# A nanobody against MocA, one substitution at a time

## The starting design

The starting design was a nanobody modelled against MocA, a CTP:molybdopterin cytidylyltransferase from Desulfobotulus. All structures and effects on binding described here are a model's predictions, and none was measured.

Target sequence: MRKNARPHPKKDCAVLILAAGKSSRMGQDKAGLPFGKHTVVEHLIALYKKAGLHAITVISGDNTPALEALDLDARILPNPAAEKGMFSSVQRGFEALSPETQAFFVHPVDIPLVSCPTLLALMHAMETHPHKKAFIPVFQGEGGHPPLLRAELIPGLLAFSGKGGLRKFLETSDVLEIPCPDAGILKDMDTPEAYRRLCPVQRLSDSPCPPSGRSAHPSPIP

Starting nanobody sequence: QVQLVESGGGSVQPGGSLRLSCVVSGYTDSIILLGWFRQVPGKGLEWVSGIMARFGRTYYADSVKGRFTISQDNAKNTVYLQMNSLKPEDTAMYYCAAVARDDYGFRLITYWGKGTQVTVSS

This is the structural model for those sequences.
Amino acid sequence: MRKNARPHPKKDCAVLILAAGKSSRMGQDKAGLPFGKHTVVEHLIALYKKAGLHAITVISGDNTPALEALDLDARILPNPAAEKGMFSSVQRGFEALSPETQAFFVHPVDIPLVSCPTLLALMHAMETHPHKKAFIPVFQGEGGHPPLLRAELIPGLLAFSGKGGLRKFLETSDVLEIPCPDAGILKDMDTPEAYRRLCPVQRLSDSPCPPSGRSAHPSPIP
Amino acid sequence: QVQLVESGGGSVQPGGSLRLSCVVSGYTDSIILLGWFRQVPGKGLEWVSGIMARFGRTYYADSVKGRFTISQDNAKNTVYLQMNSLKPEDTAMYYCAAVARDDYGFRLITYWGKGTQVTVSS
């Protein structure tokens, strides 16, 4: 009789949503764009909460006041060095992680269509491969977002100053690629045309996505 | 404006122990990570161990886990690396490192010590 069955491993997994960049091709803040009933950033927060993850930090830039106005169910952490590129936002995010964090997702805000099953598959792969340090979703042979990283990579990531950022750092790490049937891991919204293709179905005359009731009115910040 | 001075390196037989020390001075309030890297001649720099200043969480590379212990003494501004059960493959130049926020815009700068040699041989 197994009276002493071990409890299931706890998920000590955090989320870093990278929202500090401003695309010149979009001409405005991507995180605050309408996306269905909410903003893009609110959509991503809801995605991770559906996956059971609650330690969510949004790394912001010049859009910090606009994001704070959304009353997000997540921590907002400004990155004063946002112009240094996306990797500086990853490094900034480590300052928000609790000491109990064992792993974290890195999710660029412009990749809005990742599915919840993909996130669950990445976490399962981490549980079943204790010697792998980073887990990258792959669709039809192409690696996408978000990567899932073990917290033990943080010291190396903080000390890394090389060109190529997170991708370059991971070339020398124990990476496992996870085949997923999810094209959303590759779909970014770098242009207005891309954003319109990715936006959820809408019944509109004037706007790309309807705003939700009270929770999701983005304010563009110059 | 962070300065790092290592000591405690030397020669030891396999199975032996050494304790490295790194005295930290300057703007220590800006440090977010203190740690140790090592380099074998002709090879790349390898991360060994680190301690986060904010929460004191320690990190170890798989190759040293269980054998090495990082600790700090805030009263002395010193970080230590206790190295037990040393192996010939631990032979390297060991560098203390500090990742700190600079004064000008929250950029991260890595400061390096001069290094201390550890040699493990019969």

Residues are numbered sequentially along each chain, without an antibody numbering scheme.

The nanobody covered a largely nonpolar helical patch formed by the target's Ala151, Pro155, Leu158 and Ala159. It used Ile32 and Leu33 of CDR1, Met52 and Tyr59 of CDR2, Val99 of CDR3, and the framework residues Phe37 and Trp47. Nearby, Phe55 and Arg57 of CDR2 met the target loop around Pro99, while CDR3 reached the target's Pro80, Lys84 and Gln91. Salt bridges joined the nanobody's Arg101 and Asp62 to the target's Glu95 and Lys133, respectively.

## Arginine 107 to tyrosine

Changing arginine 107 to tyrosine in CDR3 left computed binding about the same. The arginine had lain against the target's Lys84, bringing two positive charges together. Tyrosine kept that contact without the charge and also reached the target's Ala81. Elsewhere, the nanobody's Tyr59 gained contact with the target's Ile154, while its Arg54 approached the similarly charged target Arg75. These shifts brought no net benefit, and the starting design remained the running best.

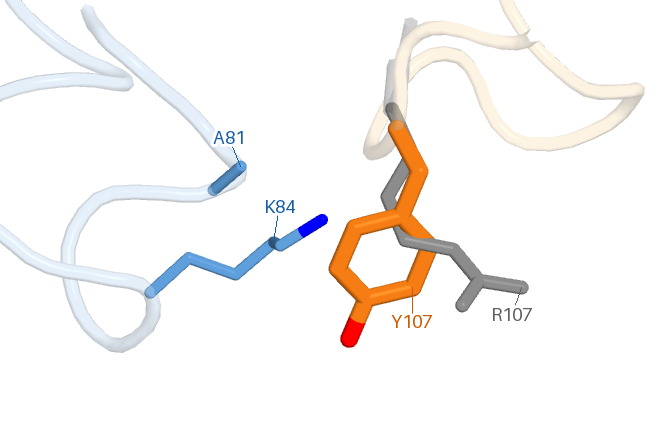
Arginine 107 to tyrosine beside the target's Ala81 and Lys84, with the old side chain gray, the new one orange and target residues blue. Each close-up shows one of several predicted models, with close polar atoms joined by dashes; the text follows the consensus of the predictions, so the two can differ.

## Arginine 57 to alanine

The design with arginine 57 changed to alanine in CDR2 ranked higher and became the running best. Arginine had formed hydrogen bonds to the target backbone at Pro99 and Thr101, whereas alanine simply rested against Pro99. The nanobody's Phe106 also gained contact with the target's Ala81, and its Arg107 no longer held its charge near the target's Lys84. The lost hydrogen bonds may not have repaid the cost of immobilizing a long, well-solvated side chain.

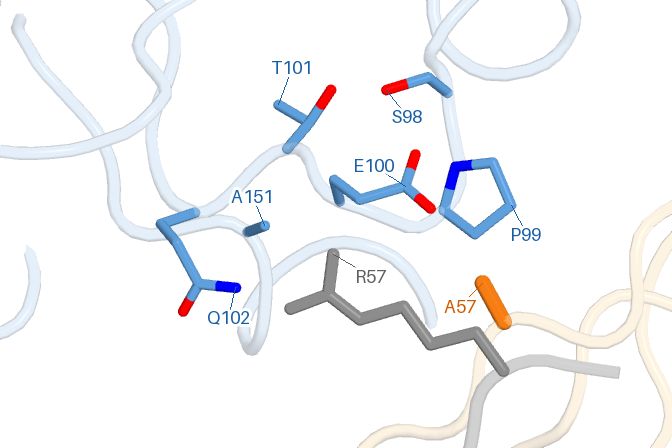
Arginine 57 to alanine, with target residues including Pro99 and Thr101.

## Tyrosine 59 to glutamine

Computed binding fell sharply when tyrosine 59 of CDR2 was changed to glutamine. The tyrosine had spread across the target's Ala151, Glu152, Ile154 and Pro155, and the variant could not be placed reliably on the target. A flexible amide was probably a poor replacement for a broad ring on this mostly nonpolar surface. Tyrosine was retained.

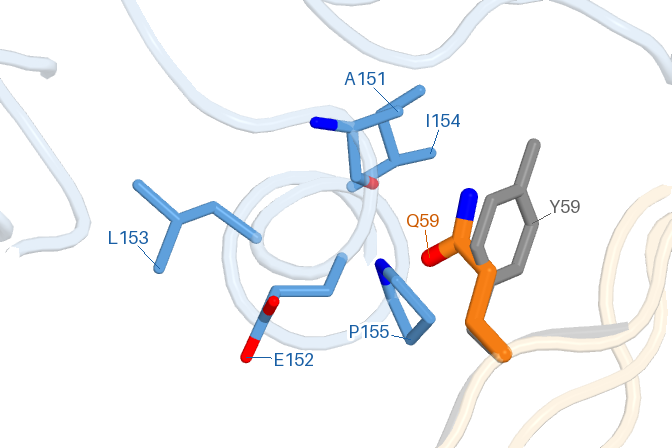
Tyrosine 59 to glutamine, laid onto the earlier design's pose, near the target's Ala151, Glu152, Ile154 and Pro155.

## Glycine 105 to threonine

Substituting glycine 105 to threonine in CDR3 raised computed binding, and this design took over as the running best. Neither residue made a persistent contact with the target. The nanobody's Phe106 lost contact with the target's Ala81, and its Lys65 and Arg107 came near the target's Lys133 and Lys84, respectively, both pairings of like charge. The contacts therefore did not explain the gain. Threonine restricts the backbone more than glycine and may have steadied the loop.

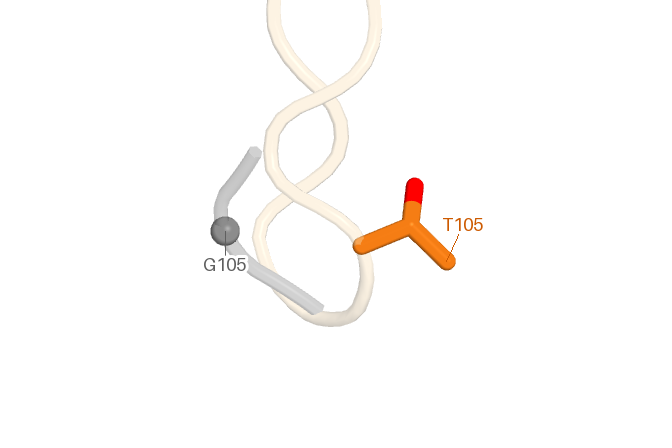
Glycine 105 to threonine, with the old binder laid onto the new pose and no target residue close enough to draw.

## Valine 99 to isoleucine

With valine 99 changed to isoleucine in CDR3, the design ranked about level with the running best. Both side chains sat against the target's Leu158 and Ala159, and the nanobody's Phe106 regained the target's Ala81. The site apparently had room for an extra carbon on a branched, nonpolar residue but did not reward it. Valine stayed.

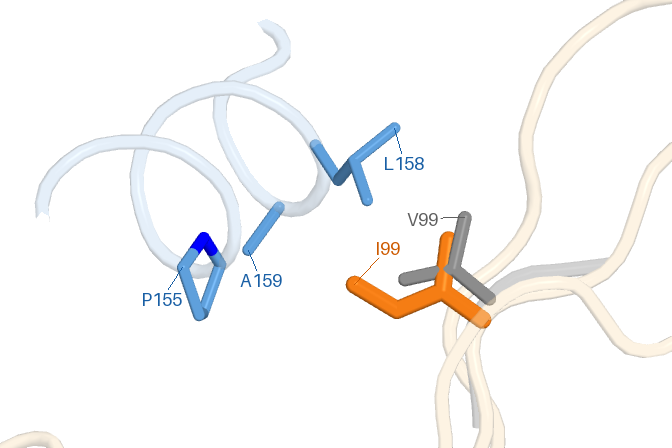
Valine 99 to isoleucine beside the target's Pro155, Leu158 and Ala159.

## Leucine 33 to glutamine

The substitution of leucine 33 to glutamine in CDR1 ranked far lower and was dropped. Leucine had nestled against the target's Pro155 and Leu158, and with glutamine the predicted arrangement of the complex became uncertain. Although the two residues are similar in size, an amide would have to shed water here with little prospect of replacement hydrogen bonds, a likely reason for the loss.

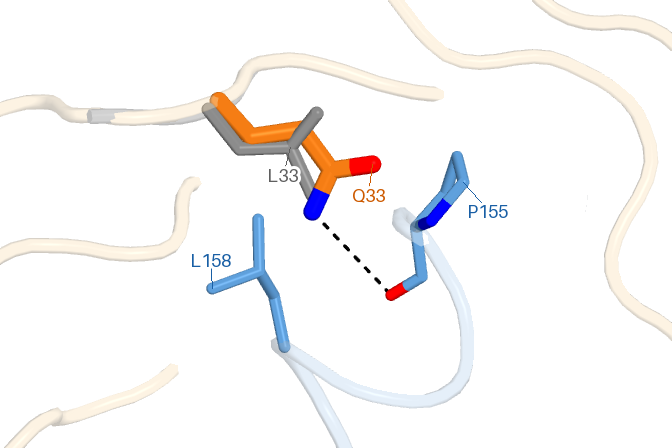
Leucine 33 to glutamine beside the target's Pro155 and Leu158.

## Arginine 107 to proline

Changing arginine 107 to proline lowered computed binding, so arginine was kept. Proline removed the positive charge near the target's Lys84, but only grazed the residue that arginine had lain against. The nanobody's Phe106 lost the target's Pro80, although its Leu108 gained the target's Leu158. Since tyrosine had been tolerated, proline's short reach or its constraint on the loop backbone was a likelier cause than the missing charge.

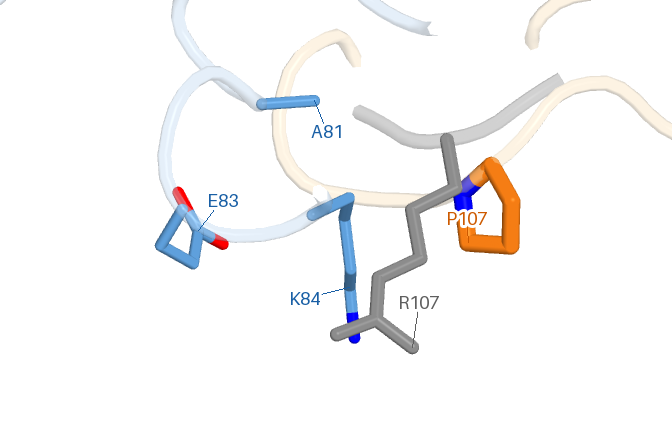
Arginine 107 to proline near the target's Ala81, Glu83 and Lys84.

## Isoleucine 32 to arginine

Isoleucine 32 to arginine, in CDR1, sent computed binding steeply down and was not carried forward. In the running best, the isoleucine leaned on the target's Glu95, having touched its Leu158 in the starting design. Arginine might have been expected to pair with the glutamate, but no dependable pose emerged. It may have been too long for the space, or have crowded the nanobody's Arg101, which already paired with that glutamate.

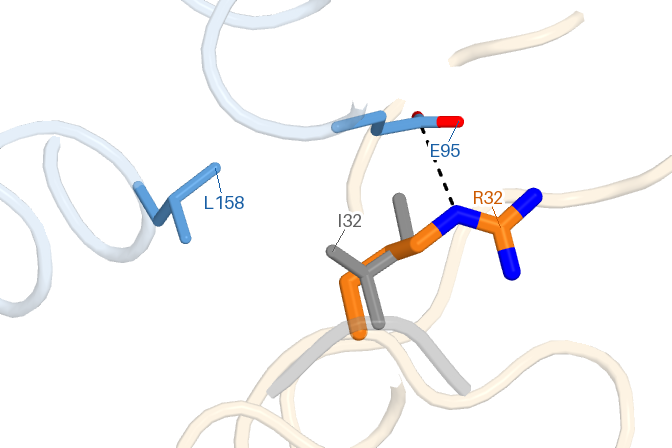
Isoleucine 32 to arginine beside the target's Glu95 and Leu158.

## Phenylalanine 106 to tryptophan

The ranking hardly moved when phenylalanine 106 of CDR3 was changed to tryptophan. The larger ring preserved the contact with the target's Pro80 and extended to its Arg92. Aromatic rings can pair well with both proline and arginine, but the added contact gave no predicted advantage, and phenylalanine remained.

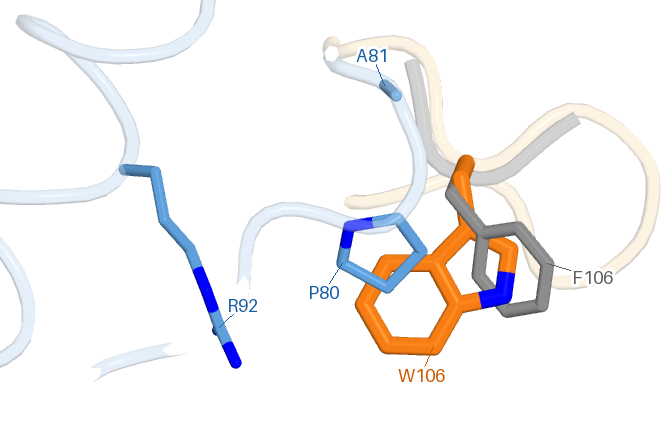
Phenylalanine 106 to tryptophan near the target's Pro80, Ala81 and Arg92.

## Arginine 107 to tryptophan

Arginine 107 to tryptophan left computed binding essentially unchanged, and the running best stood. Tryptophan lay against the target's Lys84 as arginine had, without the like charge. Together with the tyrosine and proline designs, this suggested that a side chain long enough to cover the lysine, on an unconstrained backbone, mattered more than charge.

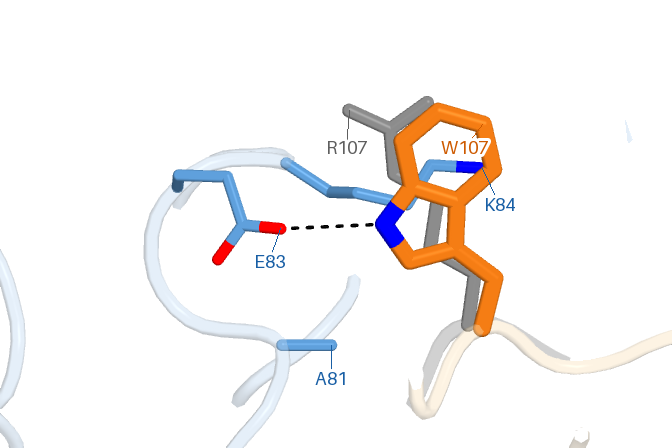
Arginine 107 to tryptophan near the target's Ala81, Glu83 and Lys84.

## Valine 99 to proline

A design carrying valine 99 to proline ranked far below the running best and was set aside. Valine's contacts with the target's Leu158 and Ala159 gave way to a complex with no well-defined pose. Proline is also small and nonpolar, but it lacks a backbone amide hydrogen and may have distorted the strand leading into CDR3.

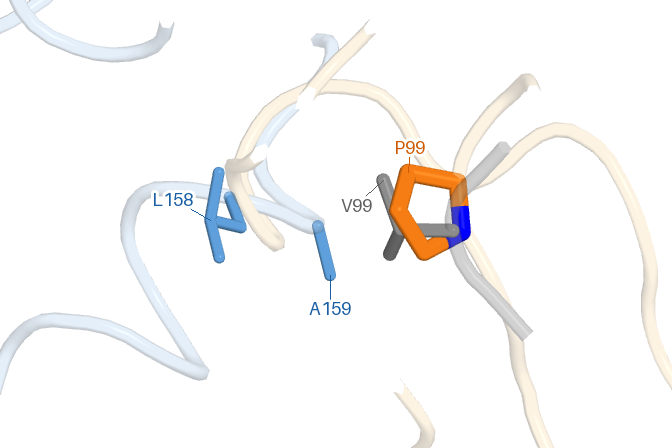
Valine 99 to proline, laid onto the earlier design's pose, beside the target's Leu158 and Ala159.

## Arginine 101 to glutamate

Computed binding dropped heavily on changing arginine 101 to glutamate in CDR3. The arginine had formed a salt bridge with the target's Glu95 while lying near the target's Arg92. Glutamate could in principle have paired with Arg92, but the model found no convincing placement for this variant. The pairing with Glu95 appeared to dominate, and reversing the charge would have turned it into a repulsion. Arginine was retained.

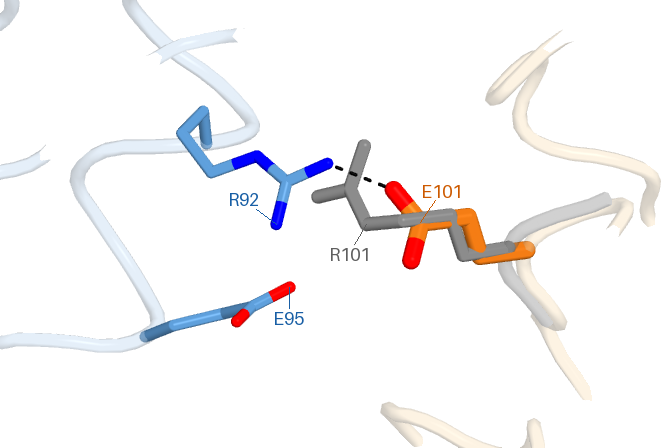
Arginine 101 to glutamate beside the target's Arg92 and Glu95.

## Valine 99 to glutamate

Valine 99 to glutamate ranked much lower and was discarded. Where valine had rested on the target's Leu158 and Ala159, the variant yielded no trustworthy pose. Those nonpolar side chains offered nothing to compensate a buried carboxylate. Taken with isoleucine and proline, the result pointed to a need for a nonpolar residue that also suited the backbone.

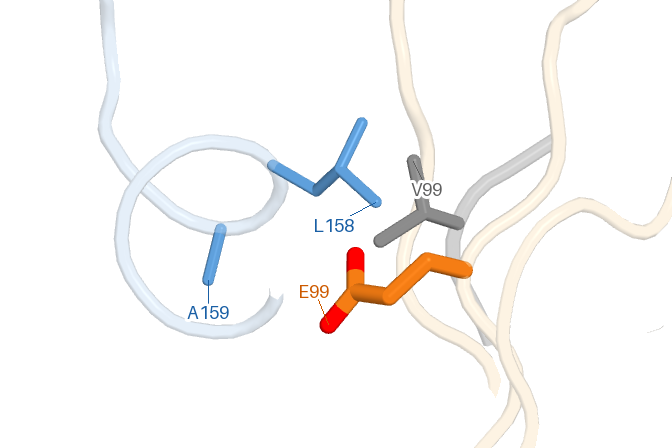
Valine 99 to glutamate beside the target's Leu158 and Ala159.

## Methionine 52 to tryptophan

When methionine 52 of CDR2 was changed to tryptophan, computed binding went down by a large margin, and methionine was kept. It had fitted against the target's Leu158, whereas the variant's position on the target was unresolved. Both residues are hydrophobic, so shape was the probable cause: a rigid double ring may not fit where a slender chain can bend.

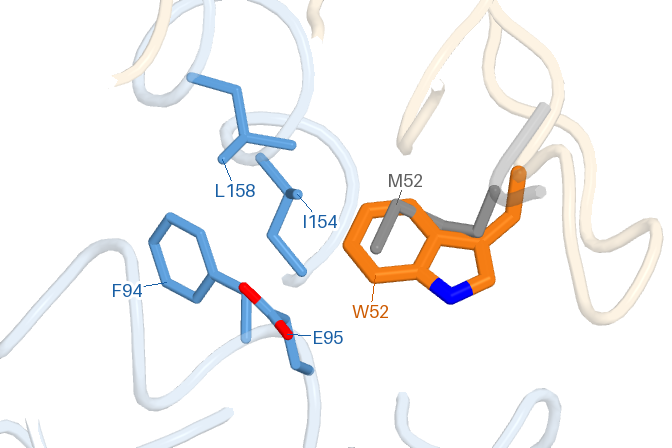
Methionine 52 to tryptophan near the target's Phe94, Glu95, Ile154 and Leu158.

## Threonine 105 to lysine

Changing threonine 105 to lysine gave a design that ranked lower, so threonine stayed. Threonine had made no lasting target contact, and lysine only brushed the target's Lys84. The nanobody's Arg107 lost its hold on that residue, although the like-charge pairings of its Arg107 and Lys65 disappeared and its Phe106 regained the target's Ala81. The added positive charge may have shifted the loop, and lysine also lacked the branching near the backbone that may have favored threonine over glycine.

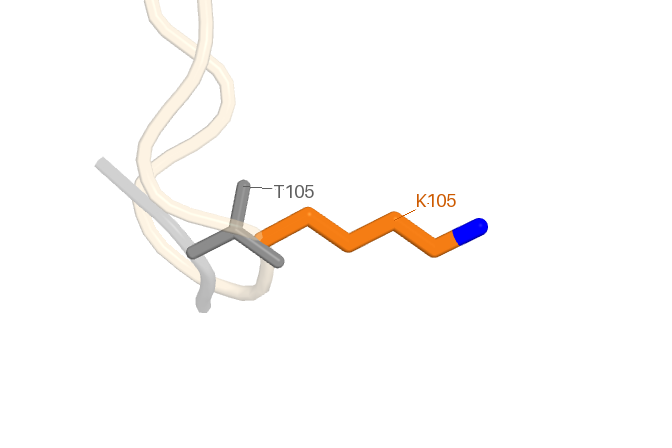
Threonine 105 to lysine, with no target residue close enough to draw.

## Phenylalanine 55 to threonine

Computed binding went up with phenylalanine 55 changed to threonine in CDR2, making this design the running best. Threonine kept the contact that the ring had made with the target's Pro99, and the nanobody's Phe106 gained the target's Ala81. That added contact had also appeared in designs that did not improve, so it was not a sufficient explanation. As at position 57, a smaller side chain may have let CDR2 settle more easily against the target loop.

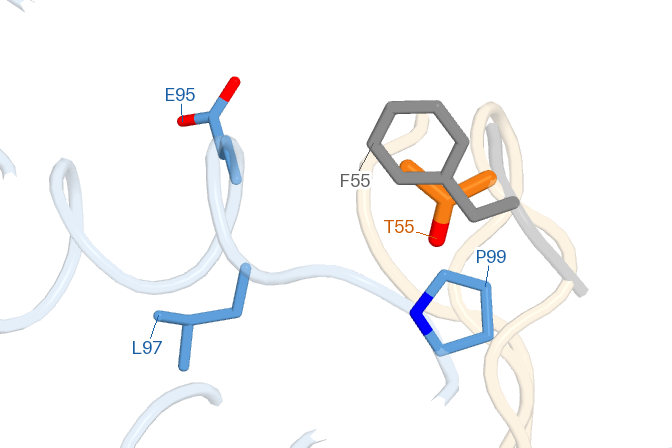
Phenylalanine 55 to threonine near the target's Glu95, Leu97 and Pro99.

## The resulting complex

The best design overall combined arginine 57 to alanine, glycine 105 to threonine and phenylalanine 55 to threonine. It ranked far higher than the start, and its interface was predicted with confidence. That interface included a salt bridge between the nanobody's Lys65 and the target's Glu152, absent at the start.

Final nanobody sequence: QVQLVESGGGSVQPGGSLRLSCVVSGYTDSIILLGWFRQVPGKGLEWVSGIMARTGATYYADSVKGRFTISQDNAKNTVYLQMNSLKPEDTAMYYCAAVARDDYTFRLITYWGKGTQVTVSS

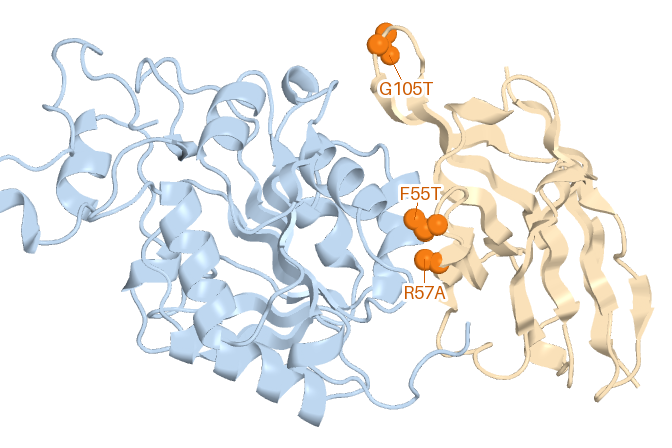
The whole final complex, with the target pale blue, the nanobody pale orange and the side chains that differ from the start shown as orange spheres.

## What this target wants from a binder

The predictions favored close, nonpolar coverage of the target helix from Ala151 to Ala159. On the nanobody, this meant leucine at 33, a slender methionine at 52, an aromatic tyrosine at 59, and valine or isoleucine at 99. At the target's Glu95, they favored the positive charge of the nanobody's Arg101, with the nonpolar Ile32 alongside.

Against the target's Pro99 loop, small side chains at nanobody positions 55 and 57 were preferred. In CDR3, threonine was the best residue tried at 105, either phenylalanine or tryptophan served at 106, and arginine or a large aromatic suited 107.

The predictions argued against polar or charged residues facing the nonpolar helix, tryptophan at 52, arginine at 32, a negative charge at 101, lysine at 105, and proline at 99 or 107.